Interviewer: The target is a four helix bundle protein from Candidatus Levybacteria, possibly one domain of it. Target sequence: MNDKGLIDKPQDIAERVFIFVTRVLKMTTQLPRNSINMVLINQIIRSATSIGANIEEARGAHTKTDFTYGMNLAKKEARETCYWLRLIINTNYQLENRLKNLLQENEEIIKILTTIVKSSKTRIFSS
The binder is a nanobody. Starting sequence: QVQLQESGGGLVQAGGSLRLSCAASGNTESFYTMGWYRQAPGKEREFVAAISRGGSTEYADSVKGRFTISRDNAKNTVYLQMNSLKPEDTAVYYCASGLGKYWGQGTQVTVSS

Backbone model:
């Protein structure tokens, strides 16, 4: 693990997303198996795992422009994951308190990715 | 390994439409992000559009509103619908995965005025 940034406490976004996605996947195993939840489980697994995959691909990008596009794809997947998670919470009221921290982390990841994308776009034009 | 095969290129009049296809085979882990780049004569290869496995899309500003990227995950195929084509869209179009990690051989698109 790289020690850079530990004092400032911005966690490496790739590792933070990996932990978040792992929590999402574990959460889906704990949902009641009804027809609504099975649809939501399928959707959230697809979108959540895509967040991390897009970040890993973006980190391997050869140009800053490709990095920016890849991180924006990750942001869009994080927004979609947030929507599915909100649906899960609102159709499984008994889980709201258990899932509120997961939803908050999703929102923080969206904020981080938004900042990364905005910073990258501004730098592209200022060359 | 990953194999990418483009099709659908050709000659079209300005204002016309073309649909490009890219069939992908090999290690499916490399298909999280699929996309299109293009290279006009004497210019560097540039990004056109990308789509993630989850369905989110990105477009270069020059093609927004005219091009639509889509994918069929069951067929491992990505599509680029190109509408309202302009002569400046003339280029070799390359399918790519992993934001340029893997490339196809390219398909020529020529837009005449």
């Amino acid at each position: 693990m790289n020690d850079k940034g530990l004092i400032d406490k911005p966690q490496d976004i790739a590792e933070r997303v990996f932990i978040f996605v792992t929590r999402v996947l574990k959460m889906t195993t704990q949902l009641p198996r009804n027809s609504i939840n099975m649809v939501l489980i399928n959707q959230i697994i697809r979108s959540a795992t895509s967040i991390g995959a897009n970040i890993e691909e973006a980190r391997g990008a050869h140009t800053k422009t490709d990095f920016t596009y890849g991180m924006n794809l990750a942001k869009k997947e994080a927004r979609e994951t947030c929507y599915w998670l909100r649906l899960i919470i609102n159709t499984n009221y008994q889980l709201e308190n258990r899932l509120k921290n997961l939803l908050q982390e999703n929102e923080e990841i969206i904020k981080i990715l938004t900042t990364i994308v905005k910073s990258s776009k501004t730098r592209i034009f200022s060359s | 390994q990953v194999q990418l095969q483009e099709s659908g290129g050709g000659l079209v009049q300005a204002g016309g439409s073309l649909r490009l296809s890219c069939a992908a085979s090999g290690n499916t882990e490399s298909f999280y992000t699929m996309g299109w780049y293009r290279q006009a004569p004497g210019k560097e290869r540039e990004f056109v559009a990308a789509i993630s496995r989850g369905g989110s899309t990105e477009y270069a500003d020059s093609v927004k509103g005219r091009f639509t990227i889509s994918r069929d995950n069951a067929k491992n195929t990505v599509y680029l619908q190109m509408n309202s084509l302009k002569p400046e869209d003339t280029a070799v179009y390359y399918c790519a995965s992993g934001l340029g990690k893997y490339w196809g051989q390219g398909t020529q698109v020529t837009v005449s005025s």
Both chains are numbered sequentially. Structures and outcomes alike are computed, not measured: a structure prediction model scores each interface, and comparing those scores gives each mutation's effect. The first round is T33I, in CDR1. How does it fare?

Designer: T33I is a far better predicted binder than the start, and becomes the incumbent. The starting design has no reliable modelled placement on the target, so there are no earlier contacts to compare. With the mutation, the binder's Ile33 rests against the target's Asn54, Glu57 and Leu73, and its backbone hydrogen-bonds to Glu57. A likely reason is that isoleucine offers more greasy surface than threonine, which suits Leu73.

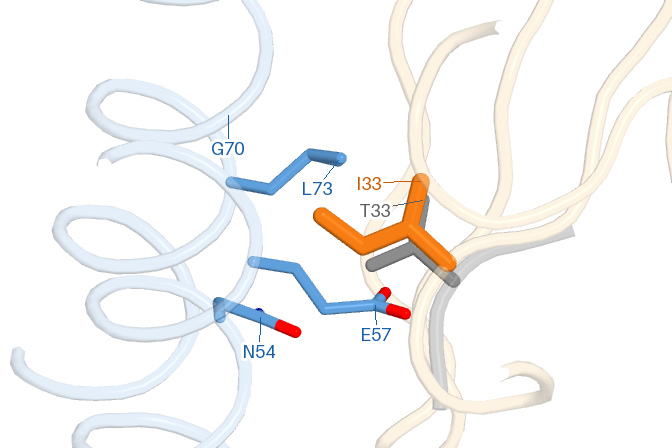
T33I in close-up: old side chain gray, new one orange, with the target's Asn54, Glu57, Gly70 and Leu73 in blue. In every panel, a dashed line is a polar contact in that particular model; the discussion ignores those that don't recur across predictions.

Interviewer: Next is E29Y, also in CDR1. What does tyrosine do there?

Designer: E29Y is computed to be neutral, so the incumbent stays. The binder's Glu29 only grazes the target's Glu57, and Tyr29 makes no lasting contact at all. Little seems to be at stake at this edge of the interface.

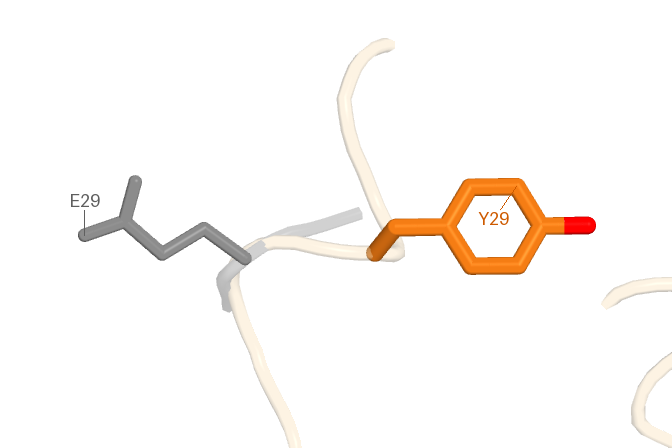
E29Y in close-up, with no target residue near enough to be drawn.

Interviewer: The following round moves to CDR2 with S52H. Does histidine suit that spot?

Designer: S52H is predicted to bind far more weakly, so the incumbent is kept. Ser52 of the binder hydrogen-bonds to the target's Glu77. With His52 the model no longer finds a dependable placement, so there are no new contacts to read. Histidine is much larger than serine, and that bulk may be what the site can't take.

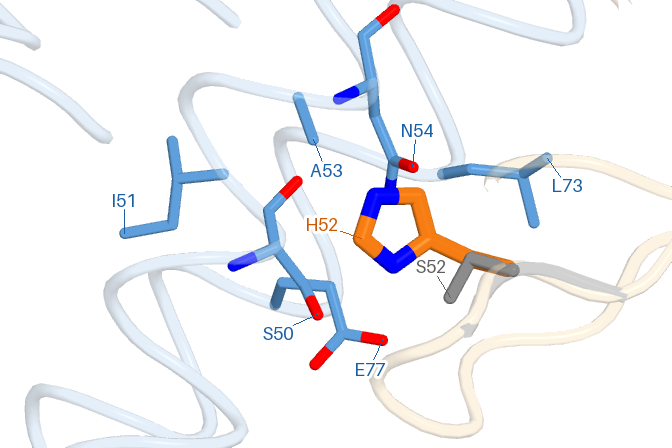
S52H laid onto the earlier design's pose, with the target's Ser50, Ile51, Ala53, Asn54, Leu73 and Glu77.

Interviewer: Now two mutations together: S52I in CDR2 + L99V in CDR3. What is the outcome?

Designer: The pair is computed to be highly unfavorable, and the incumbent stands. Before the change, the binder's Ser52 hydrogen-bonds to the target's Glu77, and its Leu99 lies against Asp66. Afterwards the modelled placement is lost. Ile52 is bulkier than serine and can't hydrogen-bond through its side chain, which may hurt, but this round can't separate its effect from that of Val99.

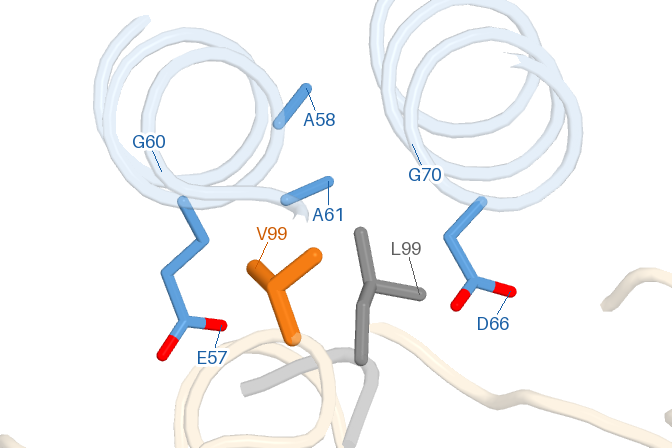
L99V, from the round S52I + L99V, laid onto the earlier design's pose, with the target's Glu57, Ala58, Gly60, Ala61, Asp66 and Gly70.

Interviewer: Another pair: E29F in CDR1 + S56N in CDR2. How do they do?

Designer: Together they make a better predicted binder, and both are carried forward in a new incumbent. Phe29 has no lasting contact with the target, where Glu29 only grazed Glu57. At position 56, serine's side chain hydrogen-bonds to the backbone of the target's Leu73 and to Glu77. Asn56 gives up the Leu73 bond, keeps Glu77 and adds Glu80, while still resting against Lys76 and Glu77. The binder's Ser52 also comes to lie against Leu73. Asparagine's longer polar side chain may explain the added reach, though the pair was never split, so the credit stays shared.

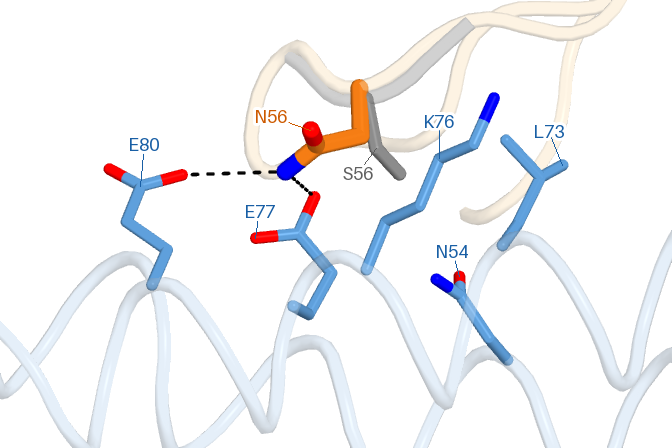
S56N, from the round E29F + S56N, with the target's Asn54, Leu73, Lys76, Glu77 and Glu80.

Interviewer: Back to CDR1 for Y32S, which swaps a large aromatic for a small polar residue. What happens?

Designer: Y32S is predicted to bind more tightly and becomes the incumbent. The binder's Tyr32 rests against the target's Ala53 and Glu57. Ser32 keeps both contacts and gains a hydrogen bond to Asn54, plus one from its own backbone to Glu57. A small polar side chain probably lets the loop sit closer to this polar patch.

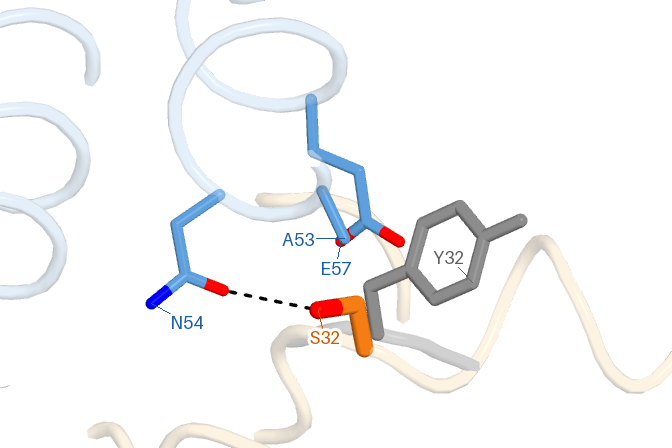
Y32S in close-up, with the target's Ala53, Asn54 and Glu57.

Interviewer: The next round joins I33Y in CDR1 + N56P in CDR2. Where does that lead?

Designer: This pair is a far poorer predicted binder, so the incumbent remains. It starts from Ile33 against the target's Asn54, Glu57 and Leu73, and Asn56 hydrogen-bonded to Glu77 and Glu80. With both changed, no trustworthy placement survives. Proline's side chain can't hydrogen-bond as asparagine's does, and tyrosine is much larger than isoleucine. Either could be to blame.

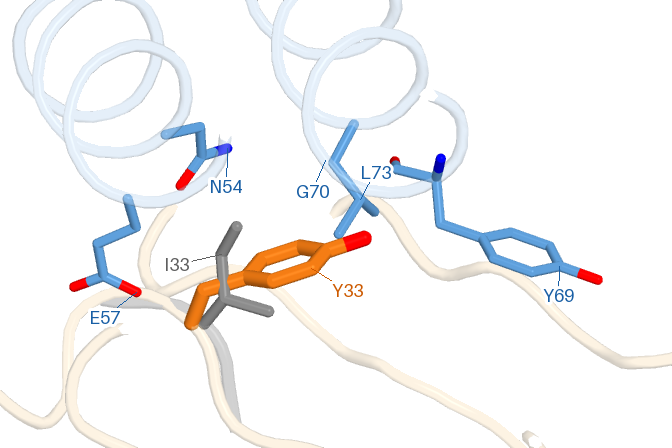
I33Y, from the round I33Y + N56P, laid onto the earlier design's pose, with the target's Asn54, Glu57, Tyr69, Gly70 and Leu73.

Interviewer: Position 33 again, this time with a small polar residue: I33S. What is the result?

Designer: I33S is predicted to bind far more weakly, and the incumbent holds. Ser33 keeps the backbone hydrogen bond to the target's Glu57 and adds one from its side chain, but no longer rests against Asn54 or Leu73. Nearby, the binder's Ser32 loses its contact with Ala53 and its hydrogen bonds to Asn54 and Glu57. New contacts from Arg53, Gly54 and Leu99 don't make up for this. The lost greasy surface seems to matter more than the extra hydrogen bond.

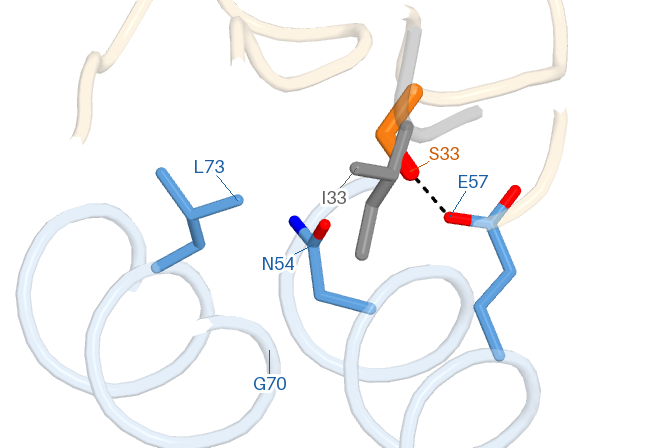
I33S in close-up, with the target's Asn54, Glu57, Gly70 and Leu73.

Interviewer: Y59I sits at the far end of CDR2. Does it change anything?

Designer: Y59I is computed to make almost no difference, so the incumbent is unchanged. The binder's Tyr59 only brushes the target's Tyr69, and Ile59 has no steady contact. With so little touching either way, a flat result is unsurprising.

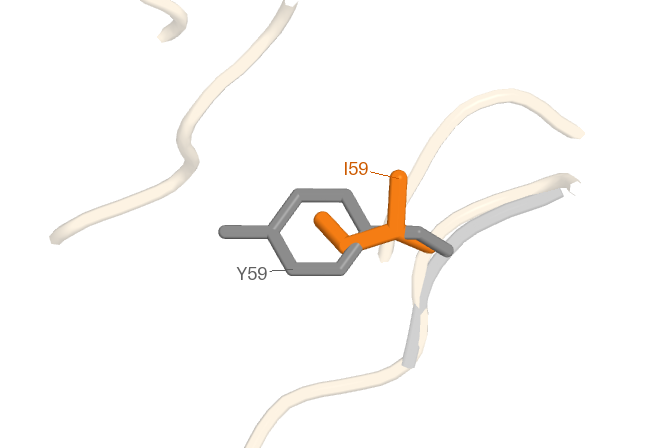
Y59I in close-up, with no target residue near enough to be drawn.

Interviewer: Two neighbors in CDR1 change next: S32N + I33A. How does the pair rank?

Designer: S32N + I33A is computed to be strongly unfavorable, and the incumbent stays. Asn32 keeps only its contact with the target's Glu57, losing Ala53 and both hydrogen bonds. Ala33 keeps its backbone bond to Glu57 but not the packing against Asn54, Glu57 and Leu73. The binder's Leu99 also lets go of Asp66. Alanine is probably too small to fill isoleucine's place, though the share owed to Asn32 is unknown.

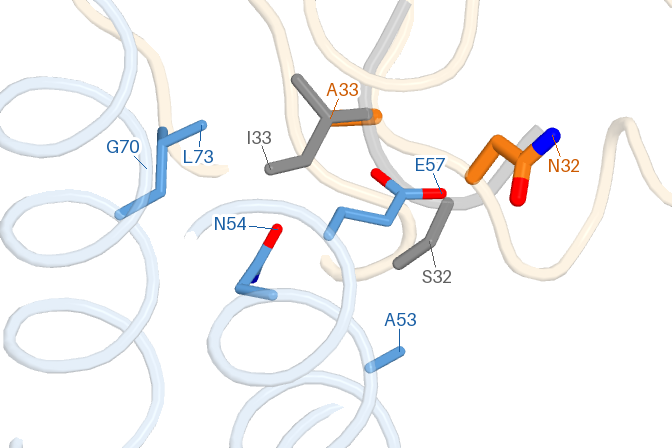
S32N + I33A in close-up, with the target's Ala53, Asn54, Glu57, Gly70 and Leu73.

Interviewer: R53G strips a long charged side chain from CDR2. What does the model say?

Designer: R53G is predicted to bind about as tightly as before, so the incumbent is kept. The binder's Arg53 has only slight contact with the target's Arg46, Ser50 and Ala53, and Gly53 has equally slight contact with Ser50 and Asn54. The neighboring Ser32 trades several contacts for a side-chain hydrogen bond to Glu57. Arginine's positive charge probably gains little beside Arg46, which is also positive.

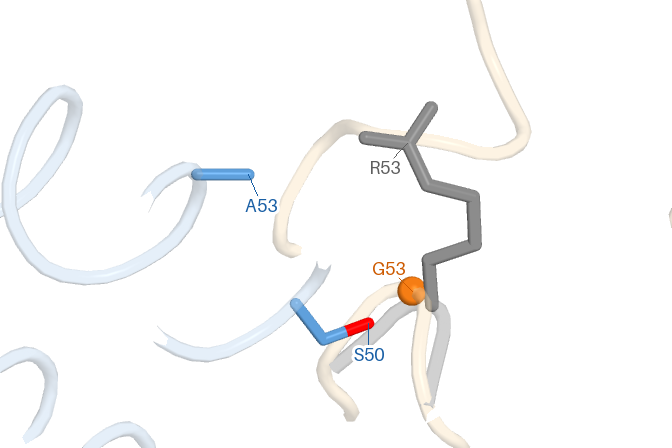
R53G in close-up, with the target's Ser50 and Ala53.

Interviewer: I33T restores the starting residue at position 33, now among the other accepted mutations. What is its effect?

Designer: I33T is a far poorer predicted binder, and the incumbent stands. Thr33 hydrogen-bonds to the target's Asn54 and Glu57 and keeps its backbone bond to Glu57, but its packing is gone, including that on Leu73. Ser32 loses Ala53 and Asn54, and Gly55 loses its backbone bond to Glu77. As with serine, added polar contacts don't appear to replace the greasy one.

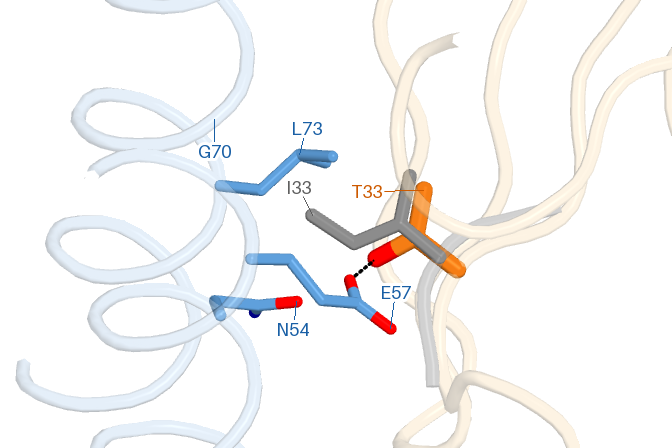
I33T in close-up, with the target's Asn54, Glu57, Gly70 and Leu73.

Interviewer: The same I33T returns, joined by T57L in CDR2. Does the combination behave differently?

Designer: I33T + T57L is also predicted to bind far more weakly than the incumbent, which stays. Thr33 makes the same hydrogen bonds and again lacks the packing. Leu57 keeps the backbone hydrogen bond to the target's Lys76 that Thr57 makes. Since I33T alone fares just as badly in kind, it probably accounts for much of the loss, and T57L at least doesn't rescue it.

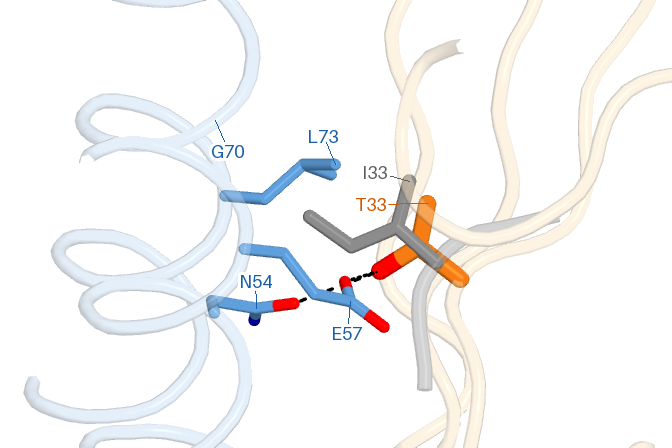
I33T, from the round I33T + T57L, with the target's Asn54, Glu57, Gly70 and Leu73.

Interviewer: S32E in CDR1 + L99I in CDR3 is the next round. How does it come out?

Designer: S32E + L99I is computed to be highly unfavorable, so the incumbent remains. The contacts alone don't explain this. Glu32 keeps serine's contacts and adds the target's Ser50, while Ile99 gives up Ala61 but reaches Glu57 and Tyr69. One possible cost is that Glu32 puts a negative charge against Glu57, also negative. The two mutations can't be told apart here.

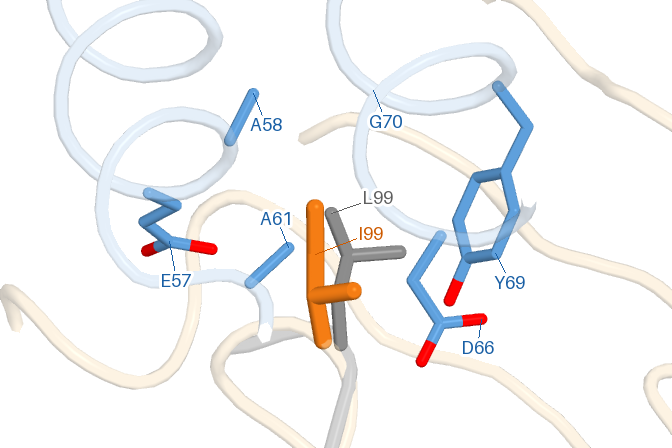
L99I, from the round S32E + L99I, with the target's Glu57, Ala58, Ala61, Asp66, Tyr69 and Gly70.

Interviewer: T57I now tests position 57 by itself. What does it do?

Designer: T57I is computed to be neutral, and the incumbent is unchanged. Both Thr57 and Ile57 hydrogen-bond to the target's Lys76 through the backbone. That contact doesn't depend on the side chain, which probably explains the tolerance.

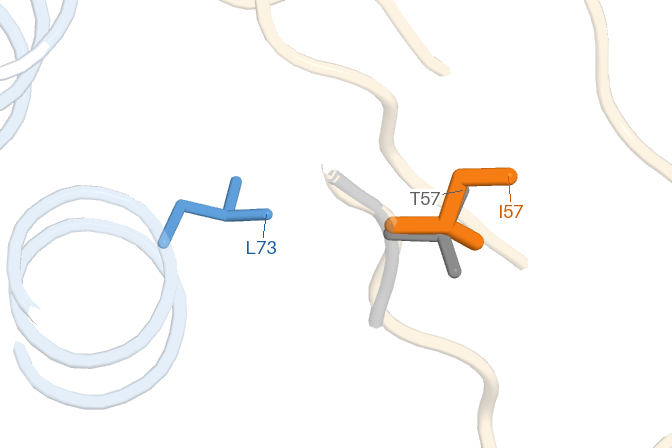
T57I in close-up, with the target's Leu73.

Interviewer: And I33F, which keeps position 33 greasy but makes it aromatic?

Designer: I33F is predicted to bind far more weakly, and the incumbent holds. Ile33's contacts with the target's Asn54, Glu57 and Leu73 have no counterpart, because the model finds no dependable placement with Phe33. Phenylalanine is greasy too, so its larger size is the likelier problem.

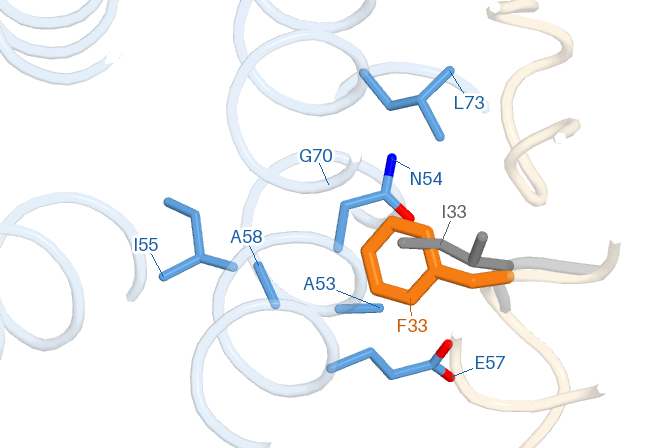
I33F laid onto the earlier design's pose, with the target's Ala53, Asn54, Ile55, Glu57, Ala58, Gly70 and Leu73.

Interviewer: Which design is left as the best?

Designer: The incumbent from Y32S, which carries T33I, E29F, S56N and Y32S. It is a far better predicted binder than the start, with a confidently modelled interface. Whether it really binds is unknown.

Final sequence: QVQLQESGGGLVQAGGSLRLSCAASGNTFSFSIMGWYRQAPGKEREFVAAISRGGNTEYADSVKGRFTISRDNAKNTVYLQMNSLKPEDTAVYYCASGLGKYWGQGTQVTVSS

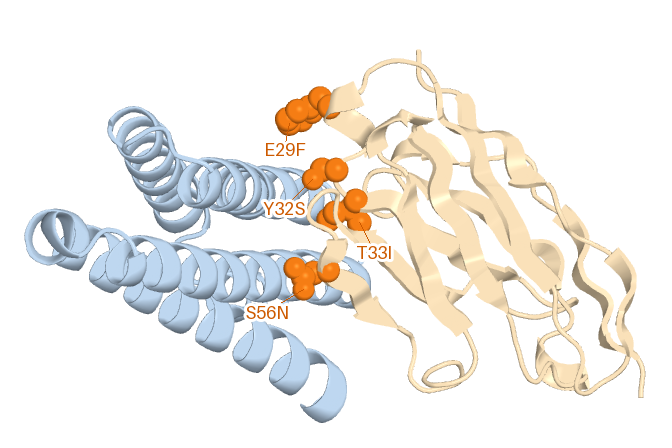
The whole final complex, target pale blue and binder pale orange, with the side chains that differ from the start as orange spheres.

Interviewer: So what does this target want from a binder?

Designer: The predictions favor a mid-sized greasy side chain at position 33, set against the target's Leu73 between Asn54 and Glu57. Isoleucine does this. Serine and threonine fail there alone, as does phenylalanine; alanine and tyrosine fail only in pairs. Position 32 favors a small polar residue such as serine, near Ala53, Asn54 and Glu57. Asparagine and glutamate look poor there, but only alongside other changes.

In CDR2, keep Ser52, which hydrogen-bonds to Asn54 and Glu77 in the final model; histidine is predicted to be costly, and isoleucine did badly in a pair. Asn56 suits the polar stretch of Lys76, Glu77 and Glu80, though its gain came together with E29F. Glu58, never varied, forms a salt bridge with Lys76, so its negative charge looks worth keeping.

In CDR3, Leu99 rests against Ala58, Ala61 and Asp66. Valine and isoleucine appear only in losing pairs, so keeping leucine is the cautious choice. Positions 53, 57 and 59 tolerate the single changes tried, which leaves them freer for other needs. Above all, avoid trading the greasy contact at 33 for extra hydrogen bonds, and avoid bulk at 33 and 52.